# Editing a nanobody's loops against a putative Rho GTPase

The starting design was a nanobody whose CDR1 and CDR3 loops lay across helices and a short strand of a putative eukaryotic Rho GTPase. All structures and binding effects described here were computed, not measured at the bench.

Target: MKTIKCTVLGDGGVGKTSLIVTYTTDVFPDEYIPTCIIDFSKIVLIEKTPVDLKLCDFAKYTDYDRINRLIYQNTDVFVLCFSLVSHTSLDNIVTKWKPEVAYNFPNVPCLLVGTKLDLKYDKNTINKLTTKATHVITTEEGLDAAKSIGAYRYIECSALSQVNLENVFNEAIKIVLAQKSNN

Starting nanobody: QVQLQESGGGLVQPGGSLRLSCAASGFTLIIETMGWFRQAPGKEREFVAASSRSDGSTNYADSVKGRFTISTDNAKNTVYLQMNSLNSGDTAVYYCAATRFIVIFLPRPKWYDYWGQGTQVTVSS

In silico complex, binder last:
């Protein structure tokens, strides 16, 4: 059975830990989970092929390049997360997260994931963003960012409602398997 | 790294039907959306139909709704366009297109990474 390491990156508060916990346990966590470095494992069937998926969530010590490189070791695919209700989190994908992994791991594929899809169409959220002179991130804005960073996929998901939650990790696995098969 | 090959074009009388096929080869696992565009002489390439591989969602241009049907055979990495009730306005070169993104409701050529060579469909008046 093949083991695939998927490292989930992105700003604090975009919901990386909620995404991983809900995916692995089927239960959305009710409270903020302060995490250091978390390793999760799940066996996933992709077209009847079992895969041991190892998920790595990033801790609050992201300011140290040496520690970051240790966390990233042996990553087969990066999942770069931003919040669909935070332009800063998307800007940081383009200016911080993608450049860091591209510099150190240029041959490792990445996916771009817009989280909190449940809030993208929530009227209270839209009104709050308009009051702050900003807006929800459109699908076209996410696609433009995904093209600019060379992401293999762009997926909008919600850990709360579980919309596209499995698809994020299924697509991550598929890309790794395809690269290893000489196609 | 993905190649697309269209077939099934040709000459048909008004009211007739044609079925176009497009087979993908190479690194096909990255393909998420496959679709069809067409280009008549002197006009820009326009969207016809698209299908998402992950959920089977489809979208059609208003000018072909109810007459054209897109379908897929994922085992063969093939997409089909069944064209019924053809009229002279359907005369064009039909292009198969594919992309790694879900863009079935964003019907612009800029979102598609891979293109076939095109197949001519002519509806005689």
């Amino acid at each position: 059975m093949k083991t695939i390491k998927c490292t989930v990156l992105g700003d604090g508060g975009v919901g990386k830990t909620s995404l991983i916990v809900t995916y692995t346990t089927d239960v959305f966590p009710d409270e903020y989970i302060p995490t250091c470095i978390i390793d999760f494992s799940k066996i996933v069937l992709i077209e009847k092929t079992p895969v041991d998926l190892k998920l790595c969530d990033f801790a609050k010590y992201t300011d140290y390049d040496r520690i970051n490189r240790l966390i990233y070791q042996n990553t087969d695919v990066f999942v770069l997360c931003f919040s669909l209700v935070s332009h800063t989190s998307l800007d940081n994908i383009v200016t911080k997260w993608k450049p860091e992994v591209a510099y150190n791991f240029p041959n490792v594929p990445c996916l771009l994931v817009g989280t909190k899809l449940d809030l993208k169409y929530d009227k209270n959220t839209i009104n709050k963003l308009t009051t702050k002179a900003t807006h929800v991130i459109t699908t076209e804005e996410g696609l433009d960012a995904a093209k600019s960073i060379g992401a293999y996929r762009y997926i909008e998901c919600s850990a709360l409602s579980q919309v596209n939650l499995e698809n994020v990790f299924n697509e991550a696995i598929k890309i790794v398997l395809a690269q290893k098969s000489n196609n | 790294q993905v190649q697309l090959q269209e077939s099934g074009g040709g000459l048909v009388q008004p009211g007739g039907s044609l079925r176009l096929s497009c087979a993908a080869s190479g690194f096909t696992l990255i393909i998420e959306t496959m679709g069809w565009f067409r280009q008549a002489p002197g006009k820009e390439r326009e969207f016809v139909a698209a299908s998402s591989r992950s959920d089977g969602s489809t979208n059609y241009a208003d000018s072909v709704k109810g007459r054209f049907t897109i379908s897929t055979d994922n085992a063969k990495n093939t997409v089909y366009l069944q064209m019924n009730s053809l009229n002279s306005g359907d005369t064009a070169v039909y292009y198969c297109a594919a992309t790694r993104f879900i863009v079935i409701f964003l019907p612009r050529p800029k979102w598609y990474d891979y293109w076939g060579q095109g197949t001519q469909v002519t509806v005689s008046s």

Numbering is sequential along each chain, not an antibody scheme; every residue mentioned from 139 upward is the target's.

In CDR3, Phe101 sat among target Leu143, Ala146, Lys147, Arg153 and Tyr154, while Lys110 formed a salt bridge with Asp144. In CDR1, Phe27 and Leu29 rested on target Ala178, and Ile30 on Tyr152. This design was the first reference.

## Design 1: Phe101Trp and Leu106Tyr

These CDR3 edits made the nanobody more likely to bind, by the model. Trp101 kept the phenylalanine's contacts and also reached target Ala151. Tyr106 still lay against Glu140 but added packing and a hydrogen bond to Thr139, a bond that leucine's side chain cannot make. Either edit may have helped, and both entered the reference.

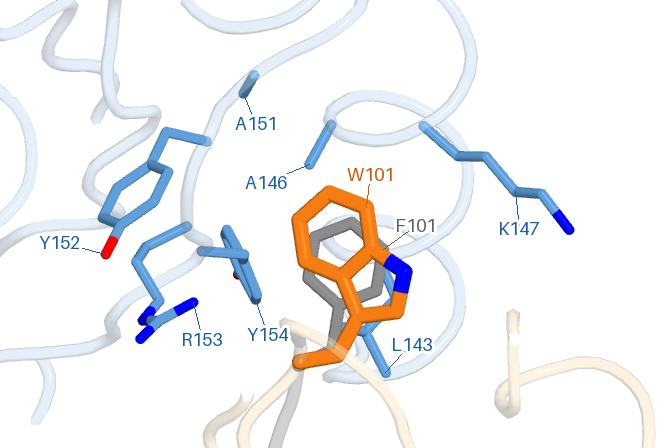
Phe101Trp near target Leu143, Ala151 and Tyr154, with the old side chain gray, the new one orange and target residues blue. Throughout, dashed lines are the polar contacts of just the one model drawn; a bond that most other predictions lack is treated as absent in the text.

## Design 2: Phe27Asn and Trp111Arg

This pair was inferior by the score and was dropped. Phe27 had touched target Ala178, and CDR3's Trp111 had covered Glu140, Leu143 and Asp144. The model could not place the variant reliably, but trading two aromatic rings for polar groups plausibly cost packing.

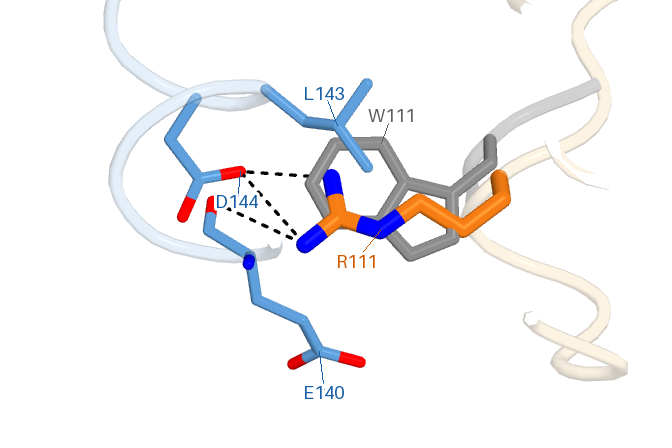
Trp111Arg beside target Glu140, Leu143 and Asp144.

## Design 3: Phe27Tyr and Tyr106Ala

Predicted binding fell sharply, so the reference stood. Tyrosine added a hydroxyl to the ring beside nonpolar target Ala178, while alanine removed the ring and hydroxyl that had met Thr139. Either could have hurt, though the new geometry was uncertain.

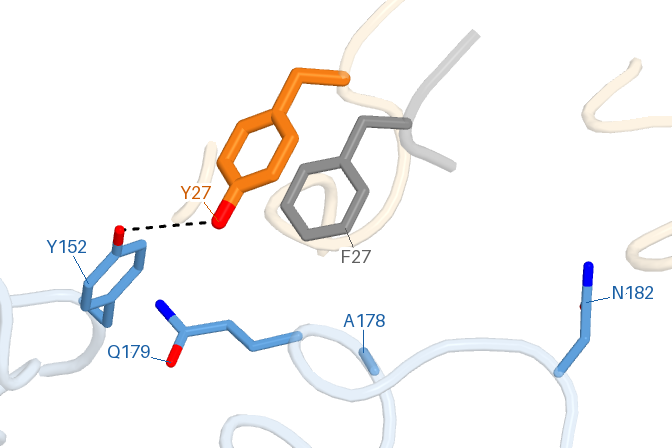
Phe27Tyr near target Tyr152, Ala178 and Asn182.

## Design 4: Ile31Gly, Tyr106Asn and Lys110Arg

By the model, this design was far less likely to bind than the reference. CDR1's Ile31 had only grazed target Arg153, but glycine may have loosened the loop. Asparagine lacked Tyr106's reach, and arginine reshaped the charged partner of target Asp144. No dependable arrangement emerged to test these ideas.

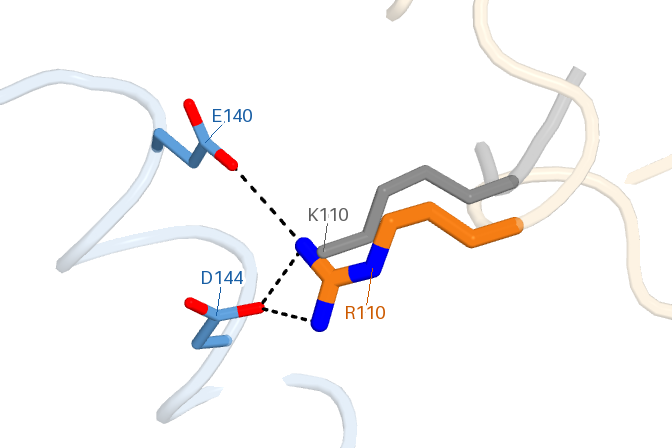
Lys110Arg with target Glu140 and Asp144.

## Design 5: Phe27Val, Arg100Lys and Arg108Met

The trio was far inferior by the score, with no trustworthy placement. In CDR3, Arg100 had rested on target Tyr152 and hydrogen-bonded to the Ala151 backbone, while Arg108 had formed a salt bridge with Glu140. Neutral methionine could not replace that charge pair, and valine offered less surface for Ala178.

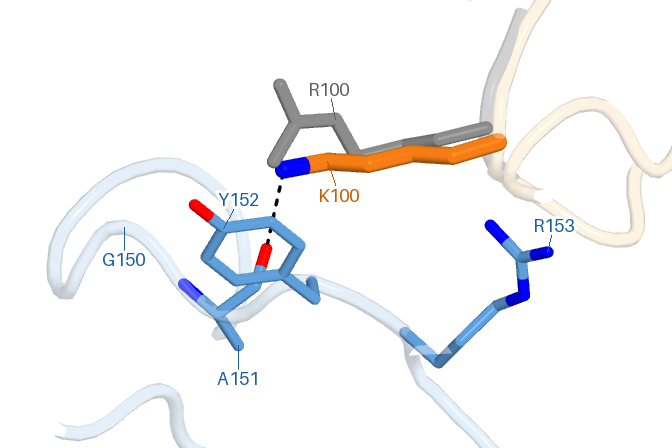
Arg100Lys alongside target Ala151, Tyr152 and Arg153.

## Design 6: Phe27Leu, Tyr106Ser and Arg108Gln

These edits were predicted to diminish binding greatly and were discarded. The new contacts were unresolved. Tyr106 and Arg108 had both engaged target Glu140, so shrinking one and neutralizing the other may have undermined that patch, while position 27 lost its ring beside Ala178.

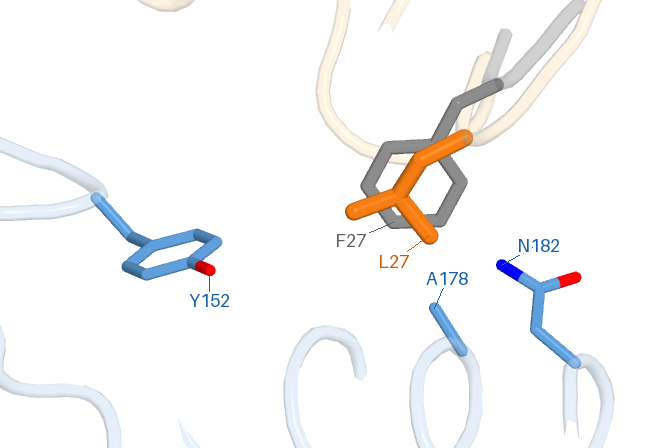
Phe27Leu near target Tyr152, Ala178 and Asn182.

## Design 7: Leu29Phe, Trp101Phe and Trp111Tyr

This combination was predicted to boost binding and became the reference. Where Leu29 had touched only target Ala178, the broader Phe29 also reached Lys174 and Ile175. Tyr111 kept contact with Leu143 and added hydrogen bonds to Asp144 and the Glu140 backbone, apparently suiting that partly greasy, partly acidic surface.

Restoring Phe101 gave up only the Ala151 contact. Elsewhere, Tyr106 gained packing against target Leu143, and binder Asp113 formed a salt bridge with Lys147. No single edit could be credited.

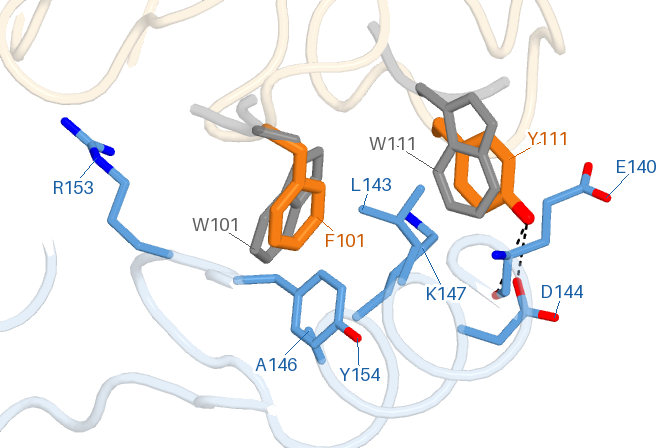
Trp101Phe and Trp111Tyr among target Glu140, Leu143, Asp144 and Tyr154.

## Design 8: Ile30Leu, Phe101Trp and Tyr111Gln

Against the new reference, this design was far inferior by the score, and its position was uncertain. Tryptophan had been tolerated at 101 earlier. Suspicion therefore fell more on losing Tyr111's ring over target Leu143, or on altering the branched side chain against Tyr152.

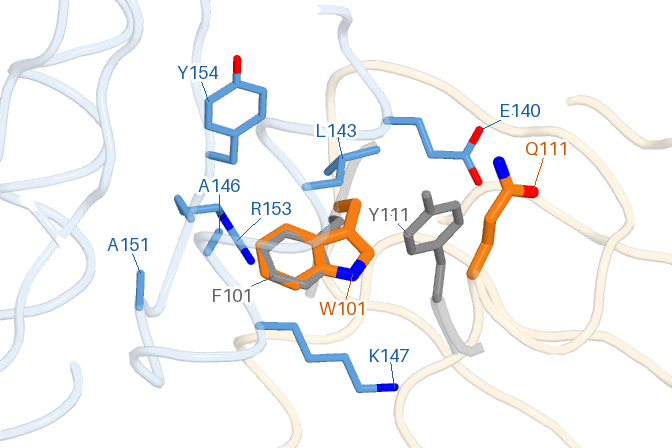
Phe101Trp and Tyr111Gln near target Glu140, Leu143 and Lys147.

## Design 9: Arg100Tyr and Tyr106Thr

The model rated this pair much less likely to bind and found no convincing fit. Tyrosine may not have reproduced Arg100's hydrogen bond to target Ala151, and threonine was probably too short to span Thr139, Glu140 and Leu143 as Tyr106 had.

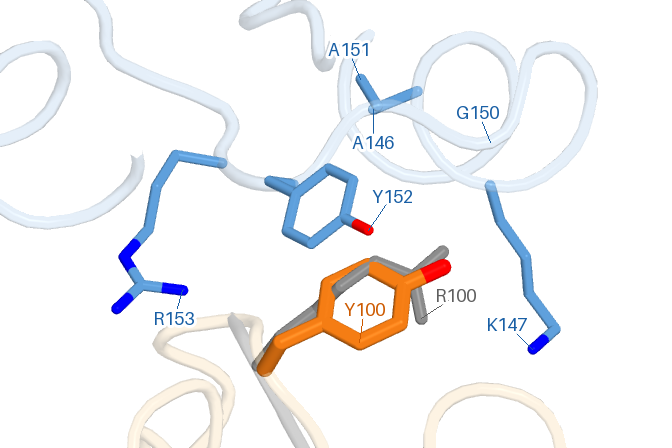
Arg100Tyr beside target Ala151, Tyr152 and Arg153.

## Design 10: Phe29Tyr, Phe101Pro and Lys110Arg

Predicted binding dropped steeply, and the new contacts could not be assigned. Proline removed the ring nestled by target Leu143 and Tyr154 and may have bent CDR3. A hydroxyl near Ile175, or a bulkier partner for Asp144, could also have contributed.

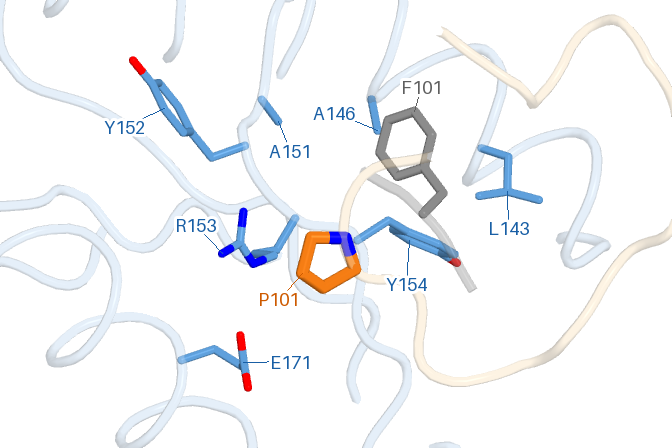
Phe101Pro near target Leu143, Ala146 and Tyr154.

## Design 11: Phe101Val and Tyr106Leu

By the score, this pair was far inferior, leaving design 7 as the reference. Both rings had touched target Leu143 and its surroundings. The variant had no reliable placement, but the result suggested that smaller hydrophobic side chains could not replace both aromatics.

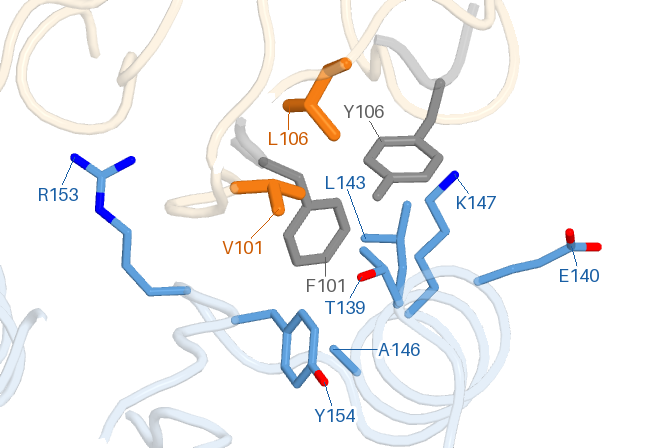
Phe101Val and Tyr106Leu with target Thr139, Leu143 and Tyr154.

## Design 12: Ile104Thr and Phe105Asn

These CDR3 edits were superior by the score and joined the reference. Neither position touched the target consistently before or after, so their contacts did not explain the gain. Polar side chains may simply have suited an exposed stretch of loop.

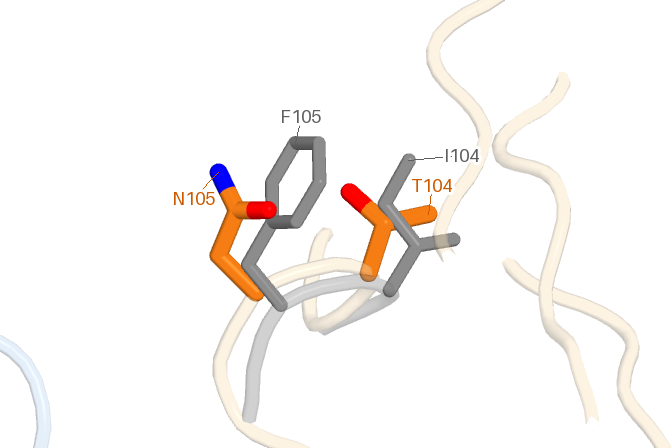
Ile104Thr and Phe105Asn, with no target residue close enough to draw.

## Design 13: Glu32Asp and Tyr106Leu

The model judged this design far less likely to bind. Shortening CDR1's Glu32 withdrew a negative charge from beside target Glu171, which in principle eases repulsion. However, Leu106 lost both packing and hydrogen bonding to Thr139 while retaining Glu140 and Leu143, and Tyr111 lost its bond to the Glu140 backbone. Those losses probably outweighed any relief.

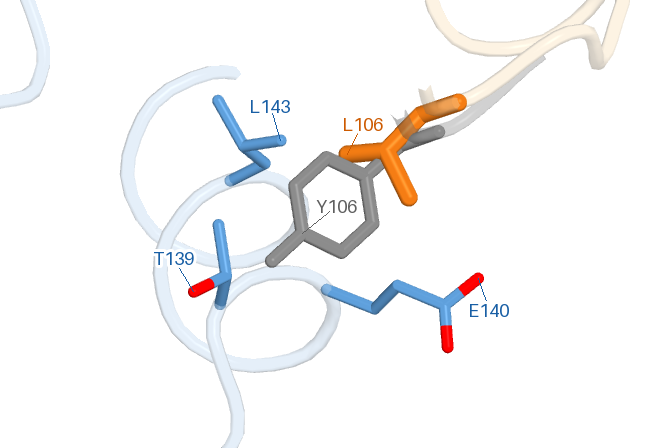
Tyr106Leu against target Thr139, Glu140 and Leu143.

## Design 14: Arg100Ile and Val103Phe

Together these edits greatly diminished predicted binding and left the complex poorly defined. Isoleucine's side chain could not make Arg100's hydrogen bond to target Ala151, and phenylalanine may have crowded the spot where CDR3's Val103 had met Leu143.

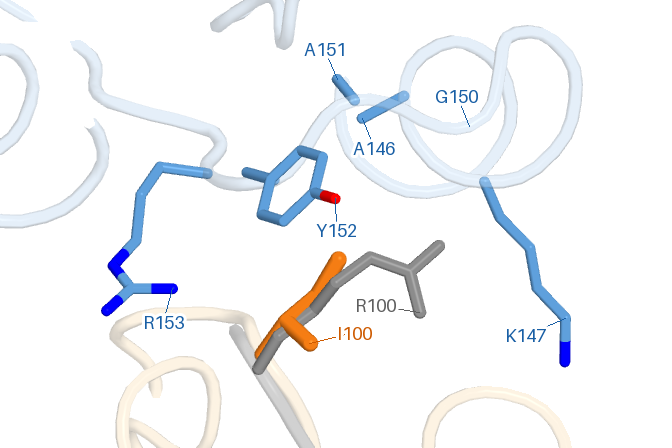
Arg100Ile near target Ala151, Tyr152 and Arg153.

## Design 15: Phe29Leu and Arg108Ser

This pair was inferior to the reference by the score. Leu29 retained target Ala178 but lost Lys174, Ile175 and a backbone hydrogen bond to Arg153. Ser108 gave up the Glu140 salt bridge, and Tyr111's bond to that residue's backbone also disappeared. Either loop's losses could have been responsible.

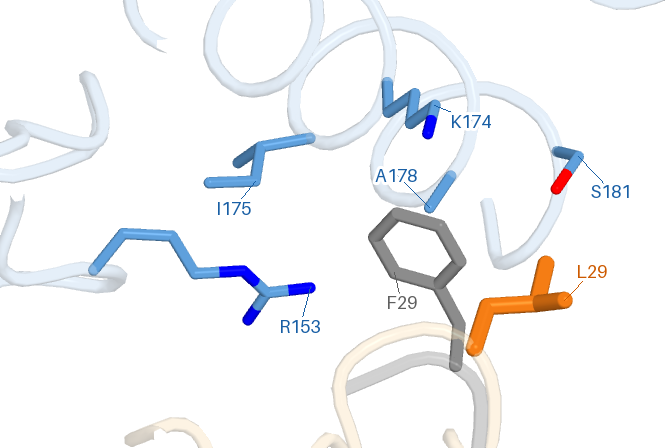
Phe29Leu beside target Lys174, Ile175 and Ala178.

## Design 16: Glu32Asn and Arg100Lys

The edits made binding less likely, by the model, and were not kept. Asn32 removed the like-charge pairing with target Glu171 and only brushed Arg153, while Lys100 preserved arginine's contacts. Tyr111 lost its bond to the Glu140 backbone, but the edited sites themselves offered no clear explanation.

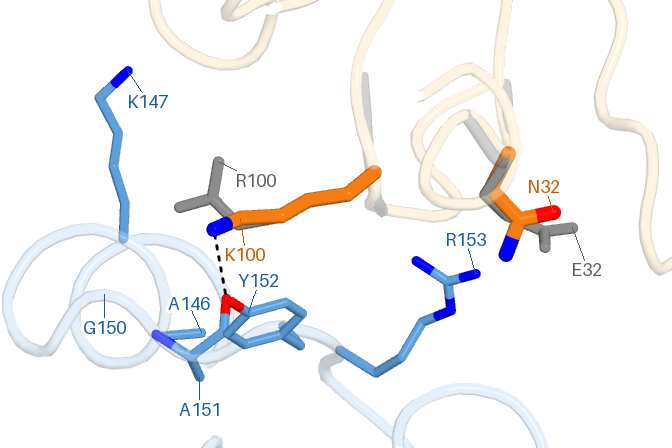
Arg100Lys and Glu32Asn with target Ala151, Tyr152 and Arg153.

## The final design and what this target wants

Design 12 was the best overall, carrying Leu29Phe, Ile104Thr, Phe105Asn, Leu106Tyr and Trp111Tyr. It was far superior to the start by the score, although its predicted interface was only moderately confident.

Final nanobody: QVQLQESGGGLVQPGGSLRLSCAASGFTFIIETMGWFRQAPGKEREFVAASSRSDGSTNYADSVKGRFTISTDNAKNTVYLQMNSLNSGDTAVYYCAATRFIVTNYPRPKYYDYWGQGTQVTVSS

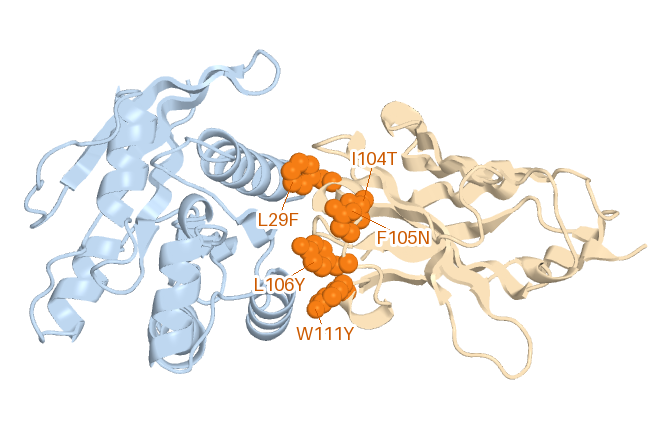
The final complex, with the target pale blue, the binder pale orange and side chains that differ from the start as orange spheres.

The predictions favored aromatic rings across the interface: Phe29 against target Lys174, Ile175 and Ala178, and phenylalanine or tryptophan at 101 beside Leu143 and Tyr154. Where the target mixed nonpolar and polar groups, they favored tyrosines that could both pack and hydrogen-bond, at 106 toward Thr139 and at 111 toward Asp144. They also favored keeping Arg108 and Lys110 opposite target Glu140 and Asp144, Ile30 and Arg100 along Tyr152, and polar residues at the noncontacting positions 104 and 105.

Since edits always came in groups, the cautions for individual positions are inferences. The predictions disfavored designs that replaced Phe27 or Arg100, neutralized Arg108, or removed the ring at 29, 101 or 111. Every design that gave up Tyr106 was predicted to bind far worse.